# Designing a nanobody against a Pseudomonas DUF1493 family protein

The target is a DUF1493 family protein from Pseudomonas.

Target sequence: MSLKTAINLDLGCDGADAEQLMQELEELFVIDFIDYDAYRYFQPEGYDVFLKRRAKGRGDKIPLTIGMLYQAIKAKRWDTQELESL

Starting nanobody, numbered sequentially rather than by an antibody scheme: QVQLVESGGGLVRPGGSLRLSCAASGSISNFSYMGWYRQAPGKQRELVARITRSGRTYYADSVKGRFTISRDNAKNAVYLQMNSLKPEDTAVYYCNAFSWRGGPRGYWGQGTQVTVSS

Predicted starting complex, target first:
């Protein structure tokens, strides 16, 4: 596993898994998540009825990498523009 | 729609005290955490203090021992007691709340000015 590994695209982490992980990281490391937009990385809930929309959305999602998580922990803040430029 | 309203800011001499209040329009027990941030002119916003739903607290090193965050679920309010104030504490102080329920979402108040000057 590397800093370039994407939890959403390489490891199959879905939105519910990610939300639990992010909540745990927030509490443990005191991270500001105000600017976090989960839709950039994961499908909205309830898309199973519309498989075509879910599949297209997954193909268009931005990688949420281990490196982004590490940097957010260091910075104490999820800064979308900064993290996505890594 | 949640609204956060700060009060209690003002002008105070070094060594003085102020108590900031943040009233929420909904139940604060629904937030994962609430806290206070501050921003001085030309500086980035910084976390001052945070309190979680379970009551865990966090303080920036620069305020430890001088500031105390607390909450009152019955009054839907969070407080920041600021003692031994210094000129470097001068900033706009923002109340903040965050909820993971229904998708992650953060909320900010309008800010209240704290000025520490002789």
């Amino acid at each position: 596993m590397s800093l370039k590994t994407a939890i959403n695209l390489d490891l199959g982490c879905d939105g519910a898994d990610a939300e639990q992980l992010m909540q745990e990281l927030e509490e443990l490391f005191v991270i500001d998540f105000i600017d976090y937009d989960a839709y950039r990385y994961f499908q909205p809930e309830g898309y199973d009825v519309f498989l075509k929309r879910r599949a297209k959305g997954r193909g268009d999602k931005i990688p949420l990498t281990i490196g982004m998580l590490y940097q957010a922990i260091k910075a104490k803040r999820w800064d979308t523009q900064e993290l996505e430029s890594l | 729609q949640v609204q956060l309203v700060e009060s209690g800011g003002g002008l105070v001499r070094p060594g003085g005290s102020l108590r900031l209040s943040c009233a929420a329009s909904g139940s604060i027990s629904n937030f994962s955490y609430m806290g206070w941030y501050r921003q001085a002119p030309g500086k980035q916003r910084e976390l001052v203090a945070r309190i979680t739903r379970s009551g865990r607290t966090y303080y920036a090193d620069s305020v430890k021992g001088r500031f105390t965050i607390s909450r009152d679920n019955a009054k839907n309010a969070v407080y920041l007691q600021m003692n031994s104030l210094k000129p470097e504490d001068t900033a706009v102080y923002y109340c903040n709340a965050f909820s993971w329920r229904g998708g992650p979402r953060g909320y900010w108040g309008q800010g209240t000015q704290v000025t520490v000057s002789s």

Every structure and outcome here comes from a computer prediction, and real molecules may behave differently.

## 1. What does Y33V do in CDR1?

The nanobody is predicted to bind more tightly. The starting design has no reliable placement on the target, whereas this one settles with Val33 against the target's Glu26. Tyrosine's large ring may have been keeping the surfaces apart. With Val33, this becomes the best design so far.

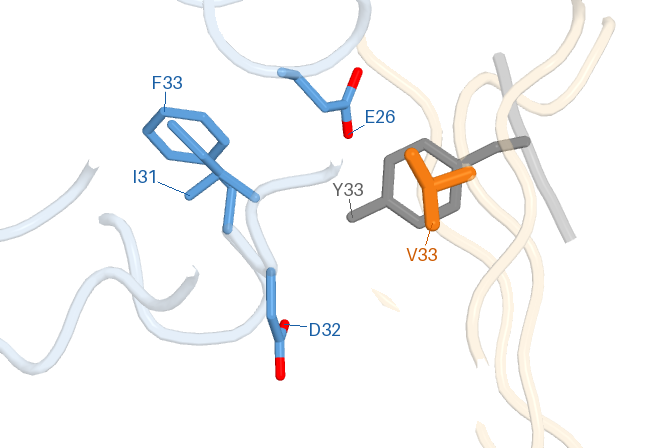
Y33V beside the target's Glu26, Ile31, Asp32 and Phe33, with the old side chain gray, the new one orange and target residues blue. Here and below, any dashes link polar atoms that lie close in one sampled model; a bond that most other predictions lack is treated as absent in the text.

## 2. How does R53H affect CDR2?

Predicted binding is about the same. Arg53 only grazes the target's Glu27, and so does histidine. An arginine near a glutamate can look valuable, but this one seems too peripheral for its charge to matter much. Arg53 stays.

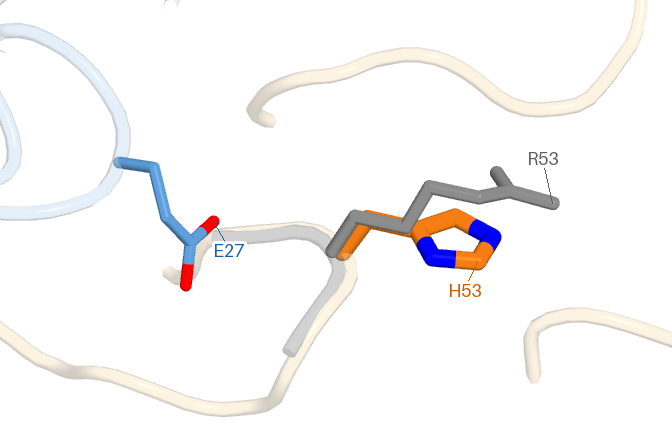
R53H next to the target's Glu27.

## 3. What happens with R50K, T57A and G106Y together?

Predicted binding is far weaker, and the model cannot place the nanobody with any certainty. In CDR2, Arg50 forms a salt bridge with the target's Asp32, lies against that residue and Val30, and hydrogen bonds to the backbone of Val30 and Lys76. Lysine keeps the charge but lacks arginine's flat, branched tip, which can serve several partners at once.

Thr57 and CDR3's Gly106 only brush the target's Val30 and Ile34, respectively. That makes R50K the natural suspect, though the three effects cannot be separated. None is kept.

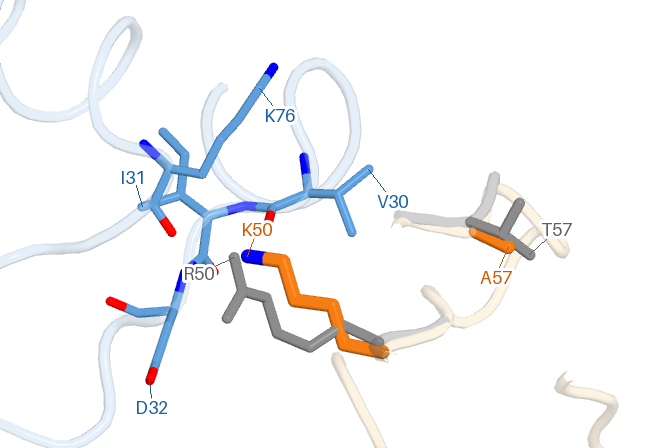
R50K and T57A laid onto the earlier design's pose, near the target's Val30, Ile31, Asp32 and Lys76.

## 4. What does F98S do in CDR3?

This variant is predicted to bind far more weakly, with no dependable binding position. Phe98 rests against the target's Phe33 and Ile34, a hydrophobic pair well suited to an aromatic ring. Small, polar serine probably leaves them uncovered, so phenylalanine remains.

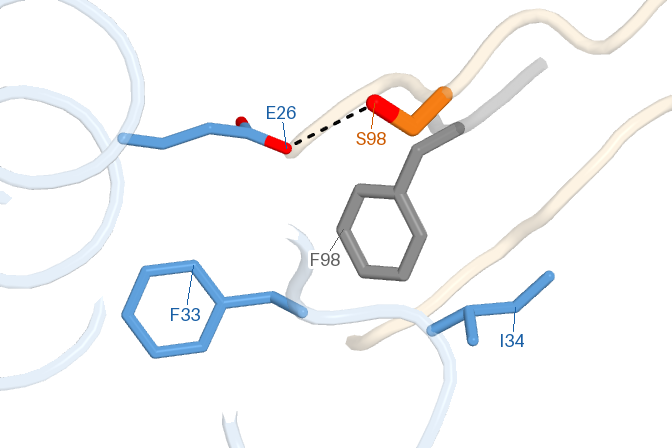
F98S with the target's Glu26, Phe33 and Ile34.

## 5. How does the nanobody respond to R50T and W100Y?

Predicted binding falls sharply and the complex becomes uncertain. Trp100 in CDR3 spreads across the target's Glu19, Met22, Gln23, Glu26, Phe33 and Tyr36, and hydrogen bonds to Glu26. Tyrosine offers less surface and puts its hydrogen bond donor elsewhere, while threonine at 50 lacks the charge for a salt bridge with the target's Asp32. Either loss could be enough, and both substitutions are dropped.

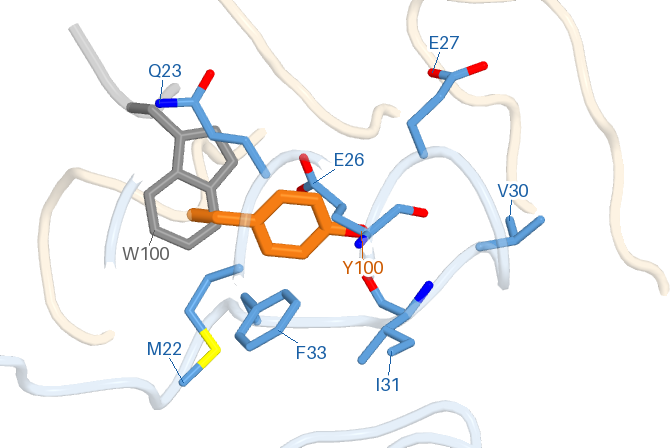
W100Y laid onto the earlier design's pose, among the target's Met22, Gln23, Glu26, Glu27, Val30, Ile31 and Phe33.

## 6. What about R50H on its own?

Binding is predicted to be much weaker, and no clear arrangement emerges. This time the effect belongs to position 50 alone. Histidine is shorter than arginine and mostly uncharged, so it probably cannot both pair with the target's Asp32 and reach the nearby backbone. Arg50 stays.

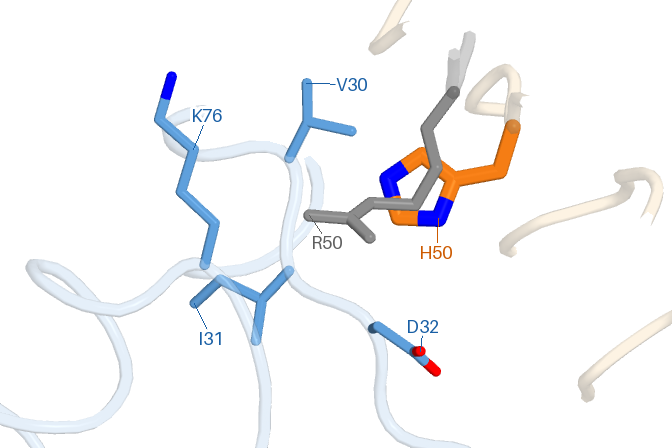
R50H near the target's Val30, Ile31, Asp32 and Lys76.

## 7. Where do R53K and S54D lead?

They lead to weaker predicted binding and an unresolved placement. Ser54 in CDR2 hydrogen bonds to the target's Glu27, and aspartate would put a negative charge beside that acid. Since Arg53 hardly contacts Glu27 and tolerates histidine, repulsion at 54 is the likelier cause. The pair is set aside.

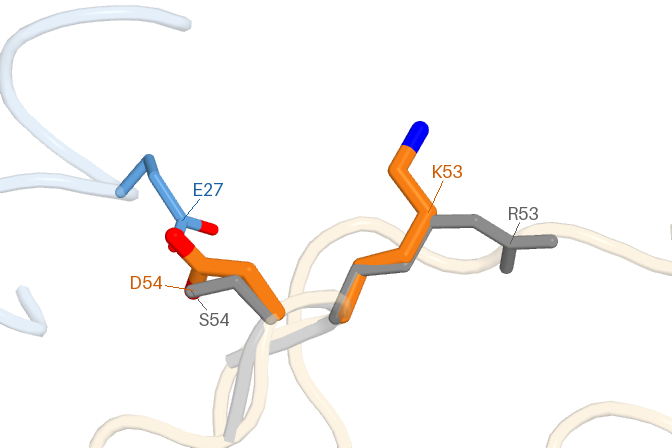
S54D and R53K laid onto the earlier design's pose, beside the target's Glu27.

## 8. What is the effect of T52I with T57P?

The nanobody is predicted to bind far more weakly, and the model loses track of where it sits. Thr52 hydrogen bonds to the target's Glu27 and nestles against Glu27 and Val30. Isoleucine removes its hydroxyl. Thr57 makes little contact, but proline restricts the backbone and could distort CDR2. Either might be responsible, and neither is kept.

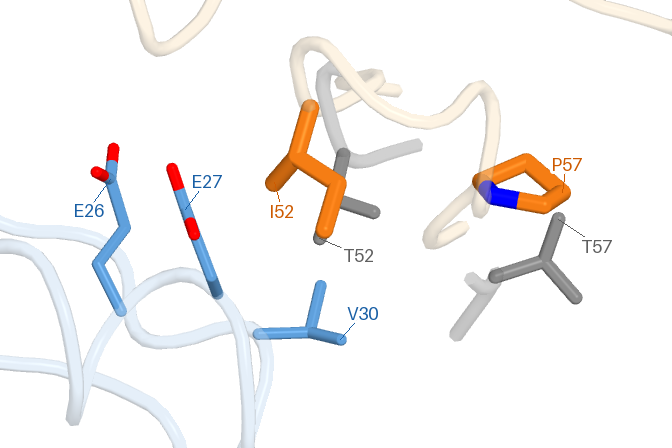
T52I and T57P with the target's Glu26, Glu27 and Val30.

## 9. How do T52L, R56K and Y58Q combine?

Predicted binding hardly moves, although the CDR2 contacts rearrange. Leu52 still touches the target's Glu27 but gives up threonine's hydrogen bond and its contact with Val30. Where Arg56 leaned on the target's Leu28, Lys56 forms a salt bridge with Glu27 and a hydrogen bond to its backbone. Gln58 only skims the target's Val30 and Lys76, which Tyr58 sat against, and Arg50 trades its bond to the target's backbone at Lys76 for one at Ile31.

Gains and losses may cancel, and the hydroxyl at 52 looks dispensable in this setting. The best design so far still carries only Y33V.

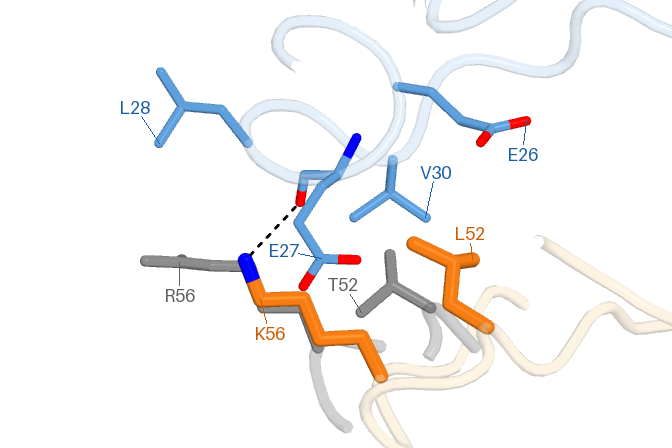
T52L and R56K alongside the target's Glu26, Glu27, Leu28 and Val30.

## 10. What comes of R50L, T57L and Y58H?

Predicted binding is far weaker, with no trustworthy complex. Leucine at 50 can make neither arginine's salt bridge to the target's Asp32 nor its side-chain hydrogen bonds. Leu57 enlarges a marginal residue, and His58 shrinks the ring that meets the target's Val30 and Lys76. Step 6 suggests that losing Arg50 could be sufficient. All three are discarded.

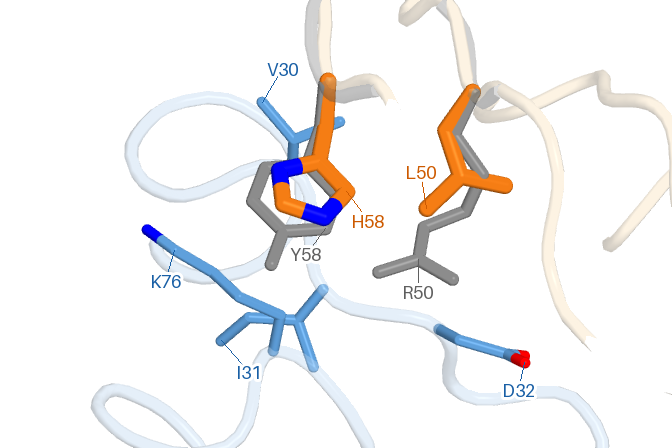
R50L and Y58H laid onto the earlier design's pose, near the target's Val30, Ile31, Asp32 and Lys76.

## 11. What do V33N and R56Y do as a pair?

The variant is predicted to bind more weakly, and its position is uncertain. Asparagine brings a polar amide to the spot where Val33 meets the target's Glu26, which may be too tight for it. Tyrosine replaces flexible, positive Arg56, next to the target's Leu28, with a rigid ring. The cause remains open, and neither is retained.

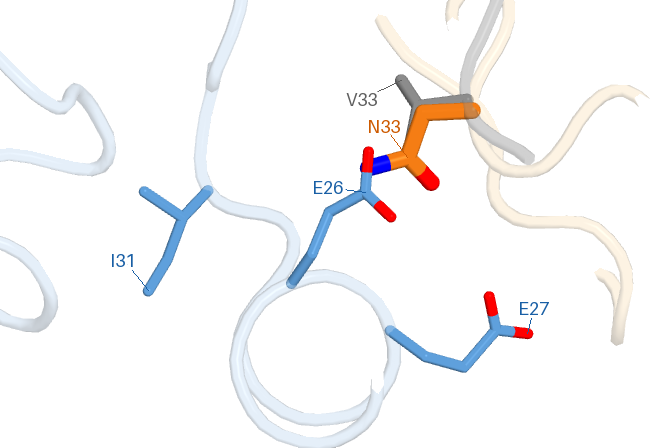
V33N with the target's Glu26, Glu27 and Ile31.

## 12. How do S54K and Y58N change things?

Predicted binding is stronger. Ser54 already hydrogen bonded to the target's Glu27; Lys54 does so through its backbone and also lies against that residue. A positive side chain plausibly suits this acidic spot, consistent with the aspartate result in step 7, although no salt bridge appears. Asn58 keeps tyrosine's contact with the target's Val30 but not with Lys76.

The credit cannot be divided. Both substitutions join Val33 in the best design so far.

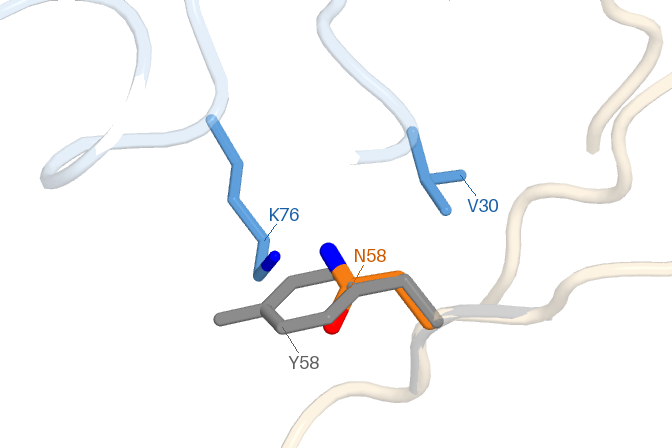
Y58N next to the target's Val30 and Lys76.

## 13. What does F98W do?

Binding is predicted to be far weaker, and the nanobody no longer docks convincingly. Tryptophan is aromatic too, but its larger ring system may not fit where Phe98 meets the target's Phe33 and Ile34. Taken with step 4, this suggests a site that is particular about size and shape. Phe98 stays.

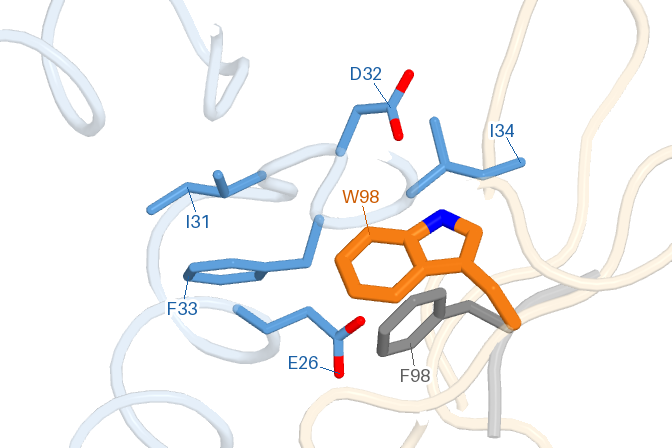
F98W laid onto the earlier design's pose, among the target's Glu26, Ile31, Asp32, Phe33 and Ile34.

## 14. What follows from V33G, R56N and T57V?

The nanobody is predicted to bind far more tightly. Val33 rested against the target's Glu26, while Gly33 hydrogen bonds to it through the backbone, perhaps because having no side chain allows a closer approach. Asn56 exchanges arginine's contact with the target's Leu28 for hydrogen bonds to both the side chain and backbone of Glu27. Val57, like threonine, only brushes the target's Val30.

Elsewhere, CDR3's Pro104 gains contact with the target's Ala38. Arg50 rests on the target's Val30 but loses its bonds to the backbone of Val30 and Lys76, and Trp100 stops lying against Glu26. The new hydrogen bonds are a plausible source of the gain, though no substitution is isolated. All three enter the best design so far.

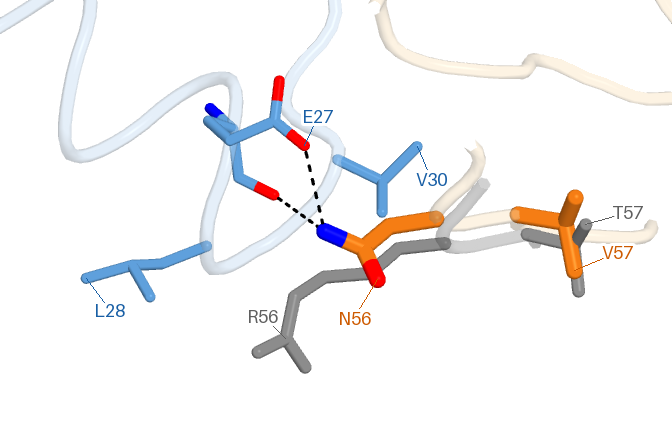
R56N and T57V with the target's Glu27, Leu28 and Val30.

## 15. How do N58F, N96I and F98D play out?

Predicted binding is much weaker. Asp98 hydrogen bonds to the backbone of the target's Phe33 and Ile34 and still touches Phe33, but it puts a negative charge close to Glu26 and Asp32. Phe58 scarcely reaches the target's Val30, whereas Asn58 now meets both Val30 and Lys76. In CDR3, Ile96 touches the target's Ile34 as asparagine did.

The nanobody's Arg50 and Leu47 gain contacts, but its Ser32 and Trp100 lose their hydrogen bonds to the target's Glu26, and Pro104 leaves the target's Tyr36. Swapping a hydrophobic ring for an acid among acids is the likeliest problem. None is carried forward.

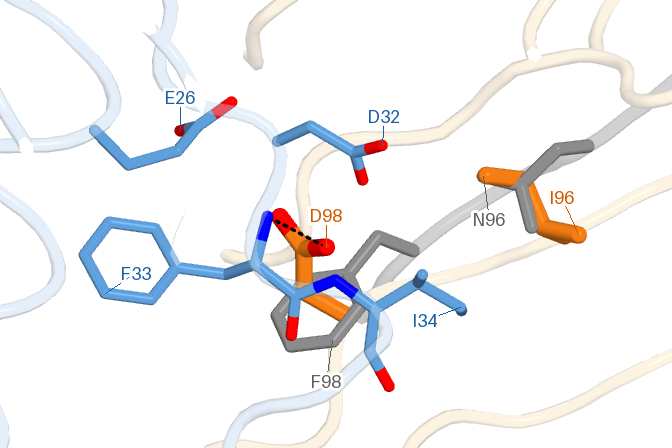
F98D and N96I near the target's Glu26, Asp32, Phe33 and Ile34.

## 16. What difference does N58D make?

This variant is predicted to bind more weakly. Aspartate keeps asparagine's contacts with the target's Val30 and Lys76 but forms no salt bridge with the lysine, and framework Tyr37 loses contact with the target's Ile34. The local contacts explain little, though extra negative charge may be unwelcome on so acidic a target. Asn58 remains.

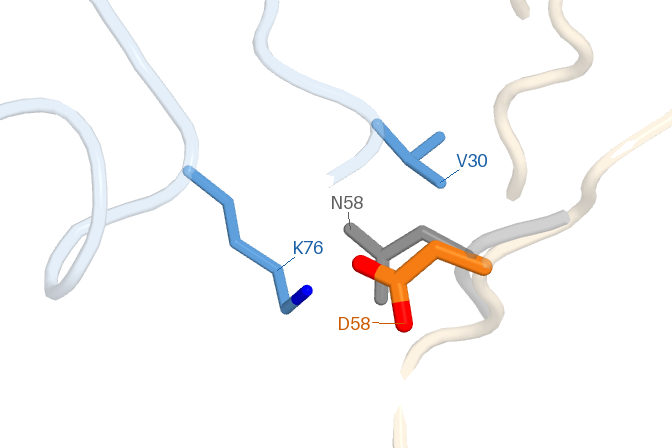
N58D beside the target's Val30 and Lys76.

## 17. And what about N96K?

Predicted binding is far weaker. Lys96 keeps asparagine's contact with the target's Ile34 and even adds a salt bridge to Asp32, while the nanobody's Tyr37 loses its contact with Ile34. These changes do not readily explain so large a drop. A long, charged side chain may crowd its neighbors or be costly to bury. Asn96 stays.

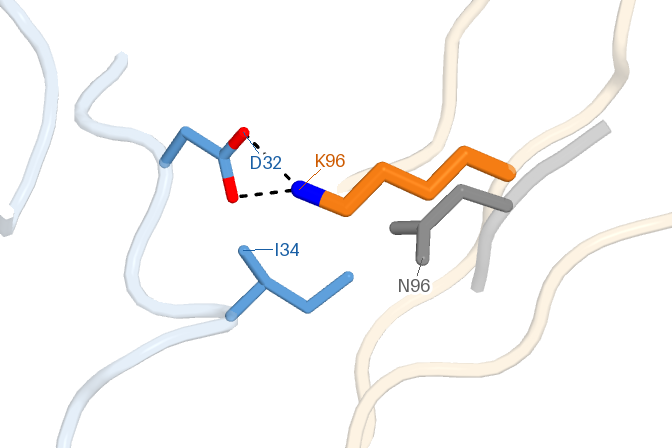
N96K with the target's Asp32 and Ile34.

## 18. What results from K54S, F98Y and P104L?

The nanobody is predicted to bind much more weakly, and it shifts on the target. Tyr98 touches and hydrogen bonds to the target's Glu26 in place of phenylalanine's contacts with Phe33 and Ile34. Leu104 finds no lasting partner where proline met the target's Tyr36 and Ala38. Ser54 hydrogen bonds to the target's Glu27 but lacks lysine's close packing.

The nanobody's Ser32, Arg50 and Asn58 also lose contacts with the target's Glu26, Val30 and Lys76, respectively. Disturbing CDR3's hydrophobic contacts may be what moves the interface. None of the substitutions is kept.

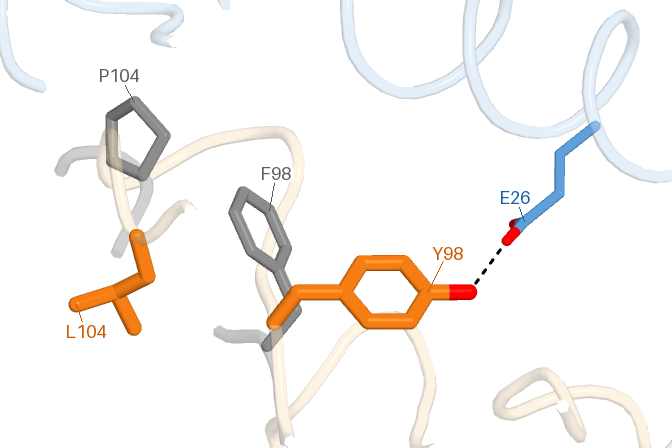
F98Y and P104L with the target's Glu26, the old binder laid onto the new pose.

## 19. What do G55L and N96D bring?

Predicted binding drops steeply, leaving no well-defined complex. Gly55 makes only glancing contact with the target's Glu27, but glycine often permits a tight turn that leucine would strain. Asp96 puts a charge where asparagine meets the target's Ile34, probably near Asp32 as well. Either could account for the result, and both are left out.

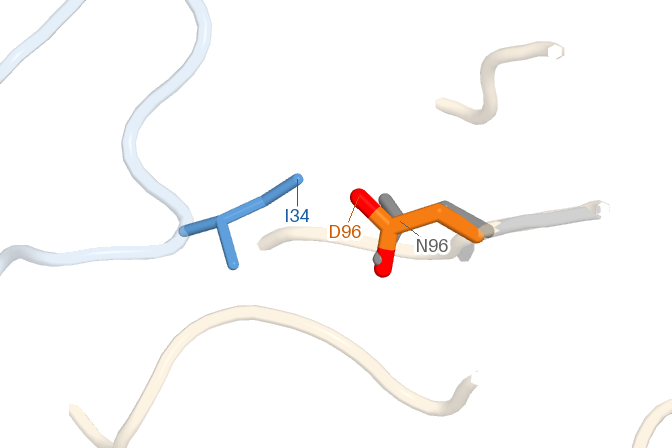
N96D laid onto the earlier design's pose, next to the target's Ile34.

## The final design

The best design overall comes from step 14. It differs from the start by Y33G, S54K, R56N, T57V and Y58N, has a confidently modelled interface and is predicted to bind far more tightly.

Final sequence: QVQLVESGGGLVRPGGSLRLSCAASGSISNFSGMGWYRQAPGKQRELVARITRKGNVNYADSVKGRFTISRDNAKNAVYLQMNSLKPEDTAVYYCNAFSWRGGPRGYWGQGTQVTVSS

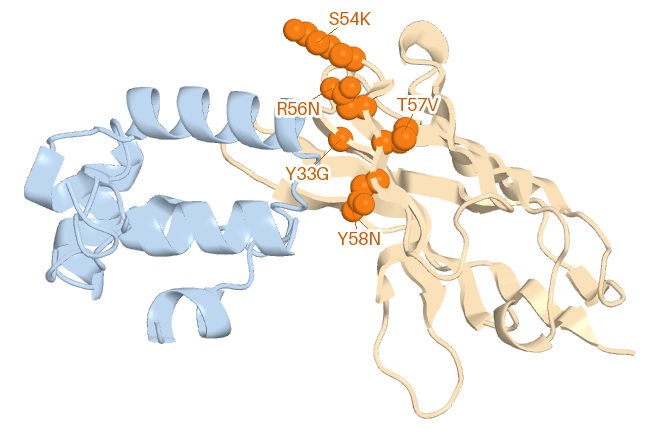
The whole final complex, with the target pale blue, the binder pale orange and side chains that differ from the start as orange spheres.

## What this target wants from a binder

The predictions favor hydrophobic cover for the target's Phe33 and Ile34 and the surface around them. Phe98 sits on that pair, joined at Ile34 by Asn96 and framework Tyr37 and Trp108. Trp100 extends across the target's Glu19, Met22, Gln23, Phe33 and Tyr36, and Pro104 meets Tyr36 and Ala38. Position 98 appears to need phenylalanine, since every variant with a replacement there is predicted to bind far more weakly.

For the target's acids, the predictions favor well-placed hydrogen bond donors. Its Glu26 is met by the nanobody's Ser32, Trp100 and Gly33 backbone, and its Glu27 by Thr52, Asn56 and the Lys54 backbone. Tyr37 bonds to the target's Asp32. Arg50 lies across that residue and Val30, and no variant lacking this arginine holds up. Neutral Asn58 suits the target's Val30 and Lys76, while position 53 has some freedom.

The predictions argue against bulk at 33, charge at 96 and acids at 54, 58 or 98, though several of these were tried only in combination. Even on this acidic target, a new salt bridge does not guarantee stronger predicted binding, and a close fit appears to count for more.